The binder covers a surface of the BetI-type transcriptional repressor C-terminal domain-containing protein from Kibdelosporangium phytohabitans. One side of this surface is a helix bearing glutamates and small side chains, and the other is a helix running into a loop with an accessible phenylalanine. The starting design, a 72-residue minibinder, meets it with its second and third helices. All structures here are computer models, and the binding outcomes are predicted from them, not measured.

Target sequence: MMVFAFRQLGESTGERIRRVPFRAPVLGTLRRVADELLPLDEQRAVEVRVYYAFAAKAATTPGFAEILIEQDRGFQEILRSVFQAAEEAGEMPPGRDHAALARMLSSVIDGVSLALLAQPRNTDIVAGLDAALALISSCGSGT

Starting design: SGEDMRELRRLIEIARKARERWARAEREGAPEAVRKRTRRDAAVAVFNAVWKLWEMGISLEEGRRIVEAALA

The two are predicted to dock like this:
Amino acid sequence: MMVFAFRQLGESTGERIRRVPFRAPVLGTLRRVADELLPLDEQRAVEVRVYYAFAAKAATTPGFAEILIEQDRGFQEILRSVFQAAEEAGEMPPGRDHAALARMLSSVIDGVSLALLAQPRNTDIVAGLDAALALISSCGSGT
Amino acid sequence: SGEDMRELRRLIEIARKARERWARAEREGAPEAVRKRTRRDAAVAVFNAVWKLWEMGISLEEGRRIVEAALA
């Protein structure tokens, strides 16, 4: 039951991400992708709760961790691909470590999601995500 | 399907034309604004084709290889 619900959640989330408009500025796609993952309405809050309940269970249930690993791999691929497209579009300088940026961004999204579950109406929490995206977009200004 | 394949062919043709415009802008020394715009349009068009392949069940990594081969 729990595995079936979690796979359906992954498929539903993937469908919403595929419908995200991909247009210039390319890095704007990252925020639109994040919005599909954040608990910004009751349905997405349910999905986020199910995700973290499944993640907690994975430590003690053979096979659960493998599902999380595959979903994480898929999400990292999406983020790396968007960063590569942004570089090709001239929005990011060459030589940035896309894998590290993807890991950093997904970690920020996880932290924002958990904070929003506790404080769903606190808009300051989402401002943290916006700050992270602005730093990624600025590419460090030559420092 | 057949509808998916038709849309994919359309997206690849859009990407081919966008890359040709960018290549021409670079070759002819067009103004910076034109070079930036054509570069951006080409990157977006290429990735739209890759995104369509992803919708069709191809990984983003493999889809990029397929699109680049088609544009070569």

Each substitution is made in the binder, on the current lead, which at first is the starting design.

## Variant 1: position 39

The substitution p.Arg39Val replaces a helix 2 arginine that hydrogen-bonds to the backbone of target Glu87 and Glu88 and rests against Ala89. The variant underperforms the lead in silico. Valine only grazes Glu88, and binder Leu60 loses its backbone hydrogen bond to target Glu77. A short hydrocarbon side chain cannot supply arginine's hydrogen bonds, which probably explains the decline.

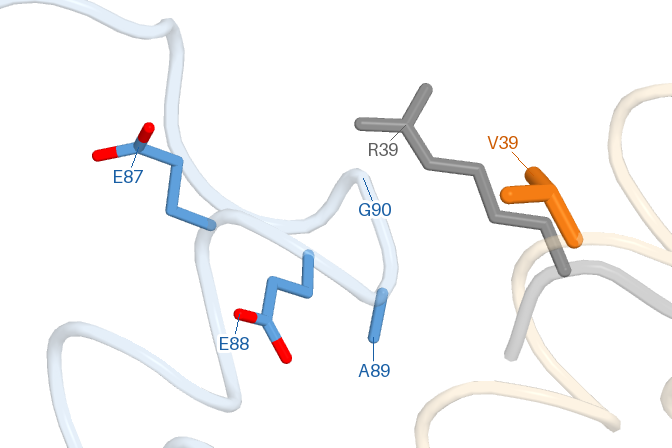
Binder p.Arg39Val beside target Glu87 to Gly90, with the old side chain gray, the new one orange and target residues blue. These views use one predicted model apiece and draw its polar contacts as dashes; the description keeps to bonds found in a majority of the models.

## Variant 2: position 60

In helix 3, p.Leu60Phe changes a leucine that lies against target Glu77, Ile78 and Ser81 and hydrogen-bonds to Glu77 through its backbone. In silico, it underperforms. Phenylalanine keeps the same neighbors but loses the hydrogen bond, perhaps because its bulk shifts the helix.

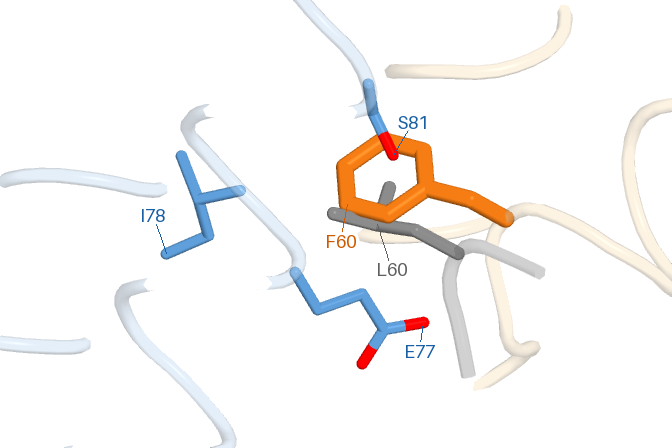
Binder p.Leu60Phe with target Glu77, Ile78 and Ser81.

## Variant 3: position 64

Binder Arg64, in helix 3, forms a salt bridge with target Glu88, and p.Arg64Glu reverses its charge. This variant underperforms by a wide margin in silico. No reliable binding arrangement emerges, plausibly because an attraction has become a repulsion.

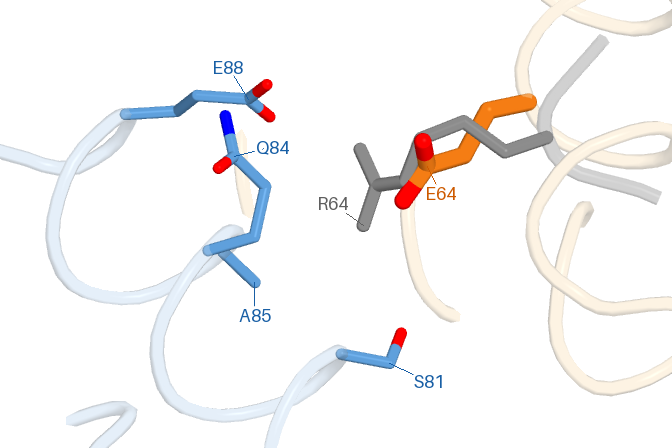
Binder p.Arg64Glu with target Ser81, Gln84, Ala85 and Glu88.

## Variant 4: position 64

With p.Arg64Ser, the same salt-bridging arginine becomes small and neutral. The result is severe underperformance in silico, again with an uncertain placement on the target. Serine brings no repulsion, so losing arginine's reach and charge seems damaging enough.

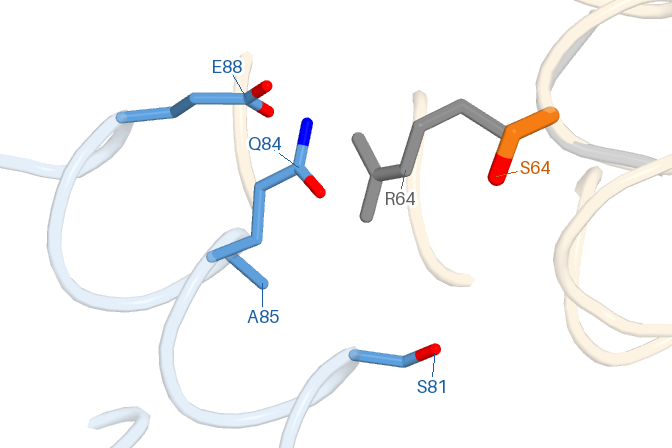
Binder p.Arg64Ser, laid onto the earlier design's pose, with target Ser81, Gln84, Ala85 and Glu88.

## Variant 5: position 44

The substitution p.Val44Lys alters a helix 2 valine in light contact with target Phe22, Arg23, Ala24 and Val26. It falls far behind the lead in silico. The modeled complex is too uncertain to assign contacts, but a long, charged side chain may fit poorly in this largely nonpolar spot beside Arg23.

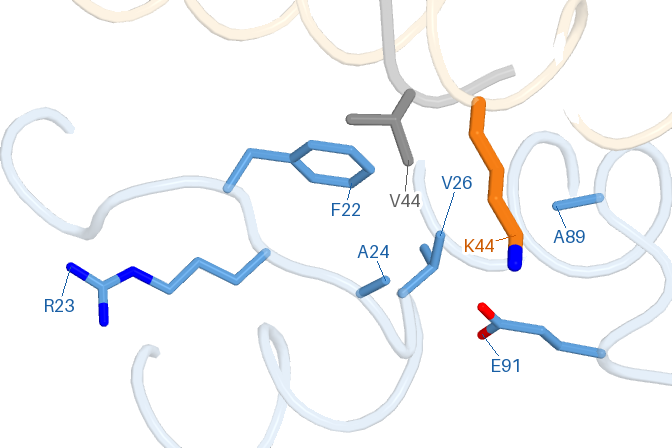
Binder p.Val44Lys with target Phe22, Arg23, Ala24, Val26, Ala89 and Glu91.

## Variant 6: position 43

Binder Ala43, in helix 2, sits against target Glu88 and Ala89, and p.Ala43Ser gives it a hydroxyl. The variant underperforms in silico. Serine keeps those contacts and hydrogen-bonds to the backbone of target Ala85 and Ala89. Binder Asn48 and Trp51 also gain contacts, while Leu60 loses its hydrogen bond to target Glu77. The added bonds may not repay the cost of burying a polar group.

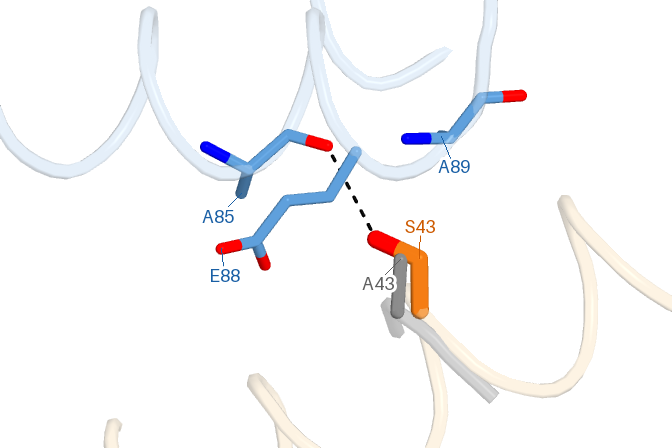
Binder p.Ala43Ser with target Ala85, Glu88 and Ala89.

## Variant 7: position 43

Next, p.Ala43Asp puts an acid in place of the alanine touching target Glu88 and Ala89. In silico, the design underperforms badly. It has no dependable docked position, probably because a carboxylate is costly to bury so near Glu88.

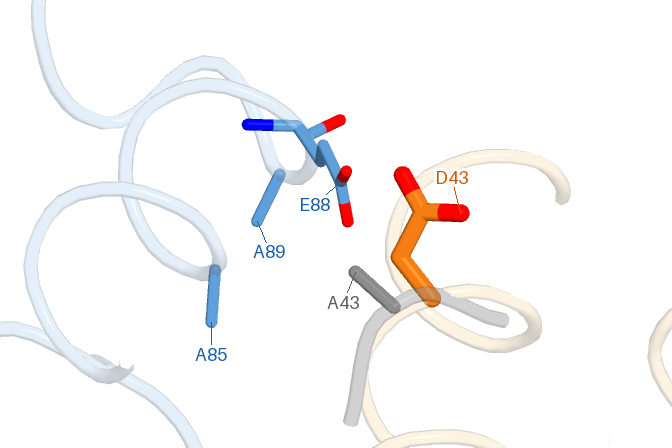
Binder p.Ala43Asp with target Ala85, Glu88 and Ala89.

## Variant 8: position 55

The substitution p.Glu55Ala shortens a helix 2 glutamate that leans on target Arg18. It outperforms the lead in silico and is carried forward. Alanine still touches Arg18, while binder Asn48 gains contact with target Phe22, and binder Trp51 with target Ile78. The glutamate formed no salt bridge, so removing it may cost little and let the helix settle closer.

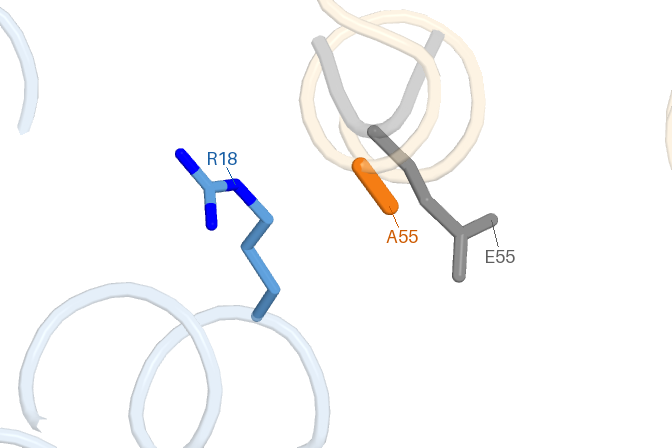
Binder p.Glu55Ala with target Arg18.

## Variant 9: position 51

In the current lead, helix 2's Trp51 contacts target Ile17, Phe22 and Ile78 and hydrogen-bonds to the backbone of Val20; p.Trp51Tyr exchanges its ring system. The variant underperforms in silico. Tyrosine merely brushes target Ile17 and Arg18, and binder Val44, Asn48 and Ala55 lose contacts too. Its shape or hydroxyl may suit this hydrophobic patch poorly.

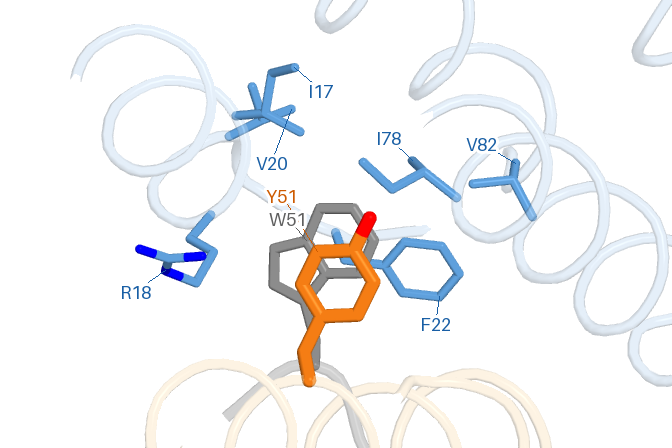
Binder p.Trp51Tyr with target Ile17, Arg18, Val20, Phe22, Ile78 and Val82.

## Variant 10: position 47

With p.Phe47Met, a flexible side chain replaces a helix 2 ring lying against target Phe22, Ser81 and Ala85. This one outperforms in silico and becomes the current lead. Methionine retains Phe22 and Ala85, and binder Arg64 now hydrogen-bonds to target Ser81 and touches Gln84, although binder Arg40 and Trp51 shed some contact. The slimmer side chain may leave Arg64 room to approach.

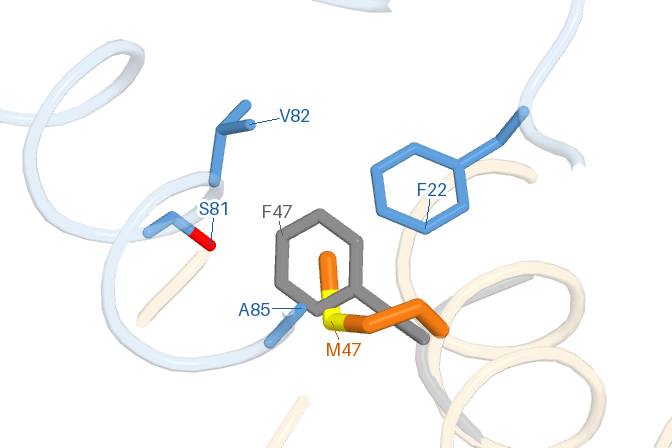
Binder p.Phe47Met with target Phe22, Ser81, Val82 and Ala85.

## Variant 11: position 40

The substitution p.Arg40Glu reverses the charge of a helix 2 residue touching target Ala24. It performs on a par with the lead in silico and is not kept. Glutamate contacts target Ala24 and Ala89 but lies near the similarly charged Glu91, while binder Trp51 gains a hydrogen bond to the backbone of target Ile17. Gains and costs may cancel.

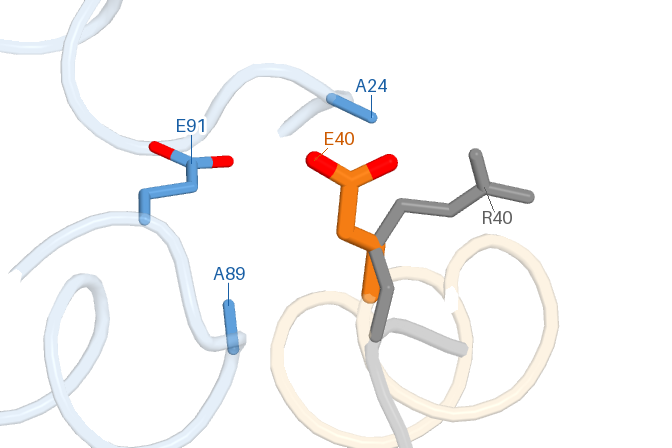
Binder p.Arg40Glu with target Ala24, Ala89 and Glu91.

## Variant 12: position 39

Binder Arg39 now touches target Ala89 and Gly90 while bonding to the backbone of Glu87 and Glu88; p.Arg39Glu makes it acidic. The variant underperforms heavily in silico. Glutamate makes only glancing contact with Glu88. Carbonyls at the end of a helix favor donors and positive charge, so an acid is probably repelled here.

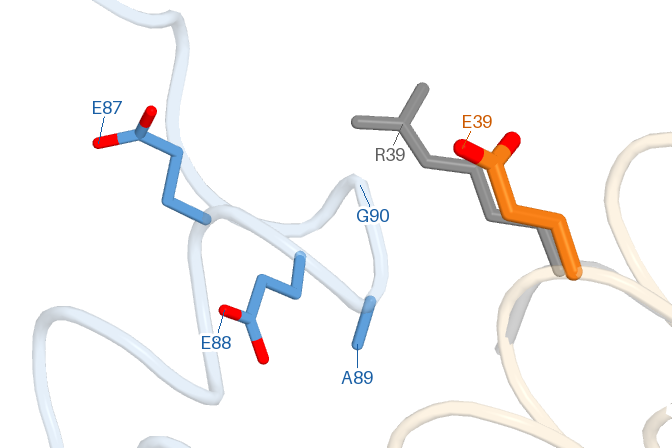
Binder p.Arg39Glu with target Glu87 to Gly90.

## Variant 13: position 51

The substitution p.Trp51Leu removes an indole that, in this lead, contacts target Phe22 and Val82 and hydrogen-bonds to the backbone of Arg18. In silico the two designs are about level, and tryptophan stays. Leucine keeps only Phe22. Binder Val44 and Met47 gain contacts, while Asn48 and Trp54 give some up. Given the tyrosine result, nonpolar fit may matter more here than size or the hydrogen bond.

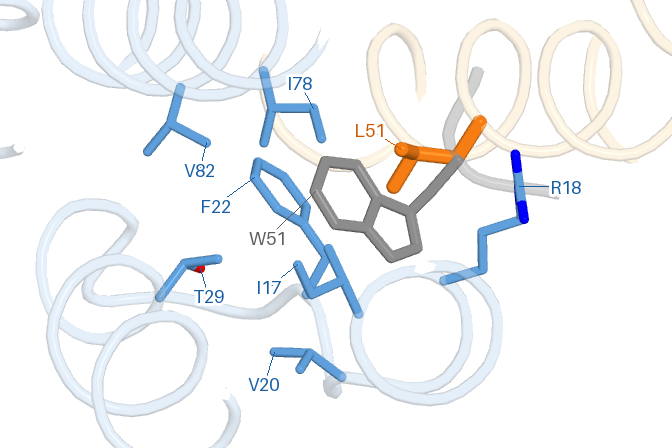
Binder p.Trp51Leu with target Ile17, Arg18, Val20, Phe22, Thr29, Ile78 and Val82.

## Variant 14: position 64

Besides its salt bridge to target Glu88, binder Arg64 now hydrogen-bonds to the side chain and backbone of Ser81 and touches Gln84. With p.Arg64Thr, the design underperforms sharply in silico. Threonine makes no lasting contact, and binder Leu60 loses target Ser81. The new side chain appears too short to span the gap.

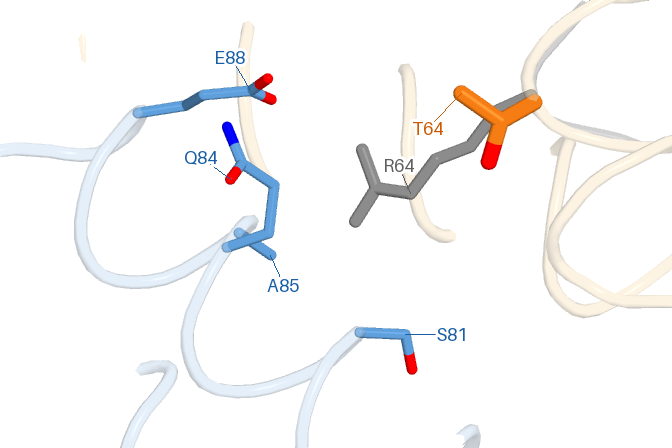
Binder p.Arg64Thr with target Ser81, Gln84, Ala85 and Glu88.

## Variant 15: position 39

The substitution p.Arg39Ile puts a branched hydrocarbon in place of the arginine bonded to the backbone of target Glu87 and Glu88. It underperforms in silico. Isoleucine only skims Glu88 and Ala89, suggesting, as valine does, that nonpolar bulk cannot replace those hydrogen bonds.

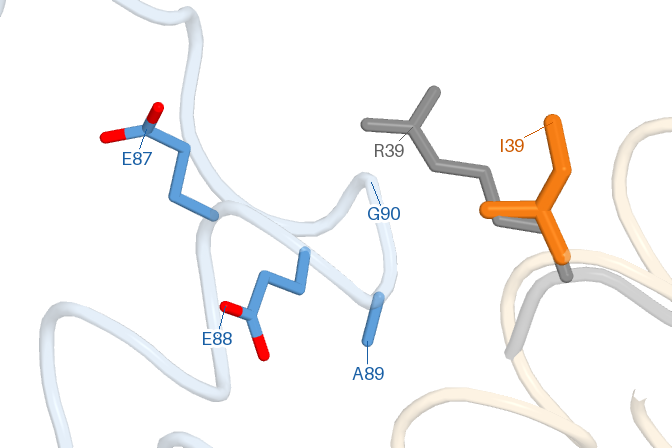
Binder p.Arg39Ile with target Glu87 to Gly90.

## Variant 16: position 60

Binder Leu60 rests against target Glu77, Ile78 and Ser81, and p.Leu60His introduces a polar ring. The variant roughly matches the lead in silico, so leucine remains. Histidine gives up Ile78 but hydrogen-bonds to Ser81, and binder Trp51 reaches target Val33. That bond, which phenylalanine cannot form, may offset the lost packing.

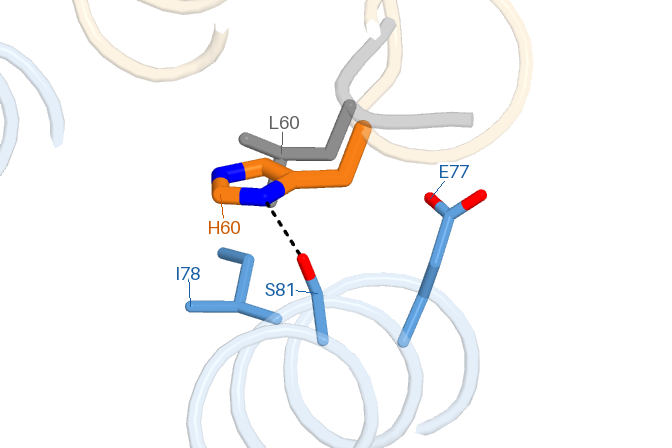
Binder p.Leu60His with target Glu77, Ile78 and Ser81.

## Variant 17: position 43

With p.Ala43Phe, the small residue against target Glu88 and Ala89 becomes a large aromatic. Here the design underperforms in silico. Phenylalanine touches the same residues, but binder Arg39 loses target Ala89. Together with serine and aspartate, this suggests a tight site that resists both bulk and polarity.

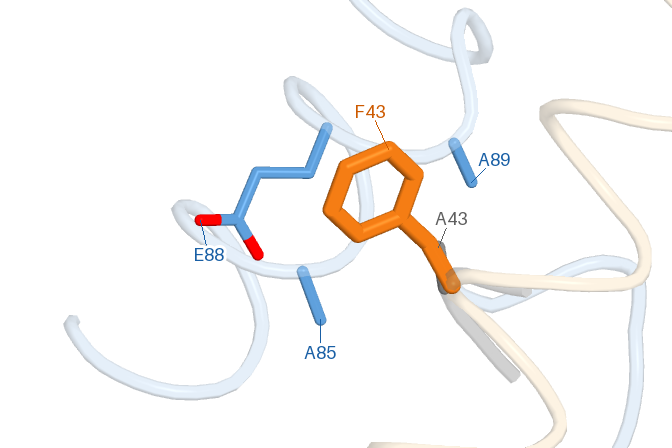
Binder p.Ala43Phe with target Ala85, Glu88 and Ala89.

## Variant 18: position 64

The substitution p.Arg64Asn offers an amide in place of the arginine engaging target Ser81, Gln84 and Glu88. It greatly underperforms the lead in silico. Asparagine holds no persistent contact, and binder Met47 takes over from Leu60 against target Ser81. Hydrogen-bonding ability seems insufficient without length and positive charge.

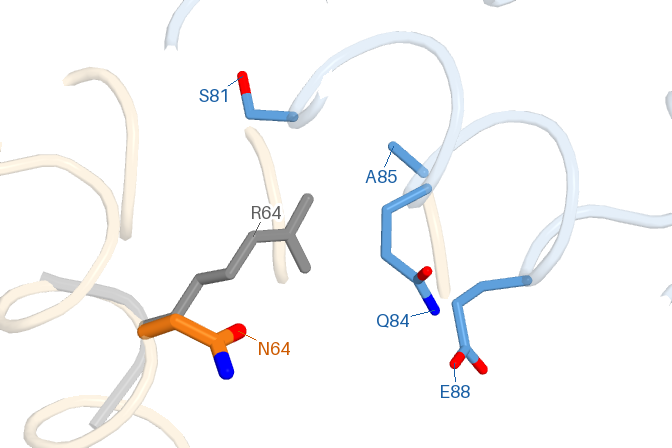
Binder p.Arg64Asn with target Ser81, Gln84, Ala85 and Glu88.

## Variant 19: position 48

In helix 2, p.Asn48Gln lengthens an amide that hydrogen-bonds to the backbone of target Phe22. The variant outperforms in silico and becomes the lead. Glutamine keeps the bond and also nestles against Phe22, which its extra methylene probably allows. Binder Met47 gains target Ser81, and binder Trp51 reaches target Val33 but loses its bond to Arg18. Binder Arg39 and Arg40 give up some packing.

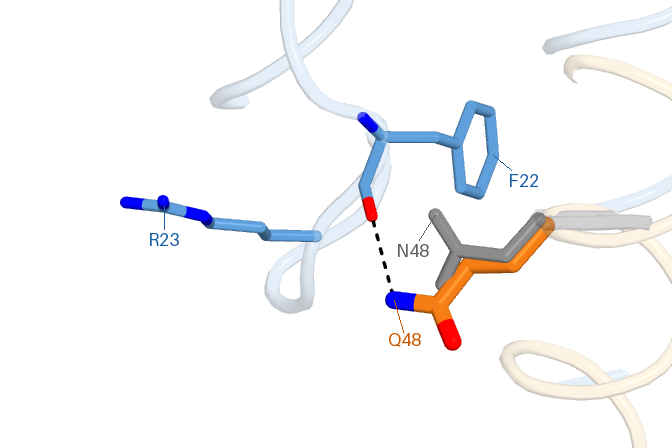
Binder p.Asn48Gln with target Phe22 and Arg23.

## The resulting design

The best design combines p.Glu55Ala, p.Phe47Met and p.Asn48Gln. It far outperforms the starting design in silico, and its interface is predicted with confidence.

Final sequence: SGEDMRELRRLIEIARKARERWARAEREGAPEAVRKRTRRDAAVAVMQAVWKLWAMGISLEEGRRIVEAALA

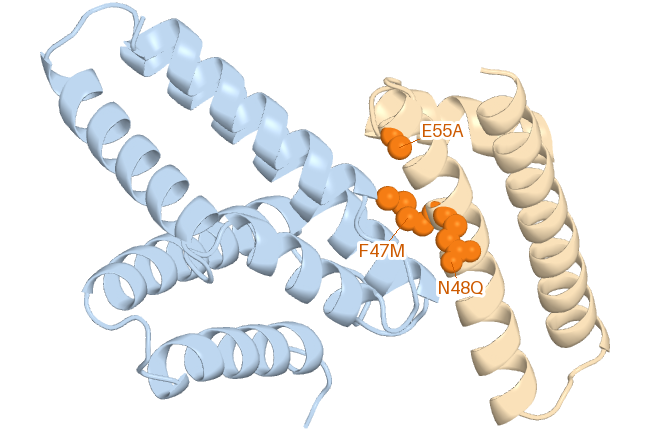
The final complex, with the target pale blue, the binder pale orange and side chains that differ from the start as orange spheres.

## What the predictions favor

Along the target's acidic helix, the predictions favor arginine at binder position 64, reaching target Ser81, Gln84 and Glu88, and at position 39, bonding to the backbone of Glu87 and Glu88. Every replacement tried at these positions lowers predicted performance. Binder position 43 prefers a small nonpolar residue, and position 60 accepts leucine or histidine against target Glu77 and Ser81.

Around target Phe22, the models favor flexible methionine at binder position 47, glutamine at 48, and tryptophan or leucine at 51. Valine suits position 44, and alanine is preferred to glutamate at 55. Binder Trp54 covers target Ile17, Arg18 and Ile78, though its importance is untested, and position 40 tolerates either charge.

The choices predicted to cost most are acids at binder positions 39, 43 or 64, short neutral residues at 64, and lysine at 44. Valine or isoleucine at 39, serine or phenylalanine at 43, tyrosine at 51 and phenylalanine at 60 are also disfavored.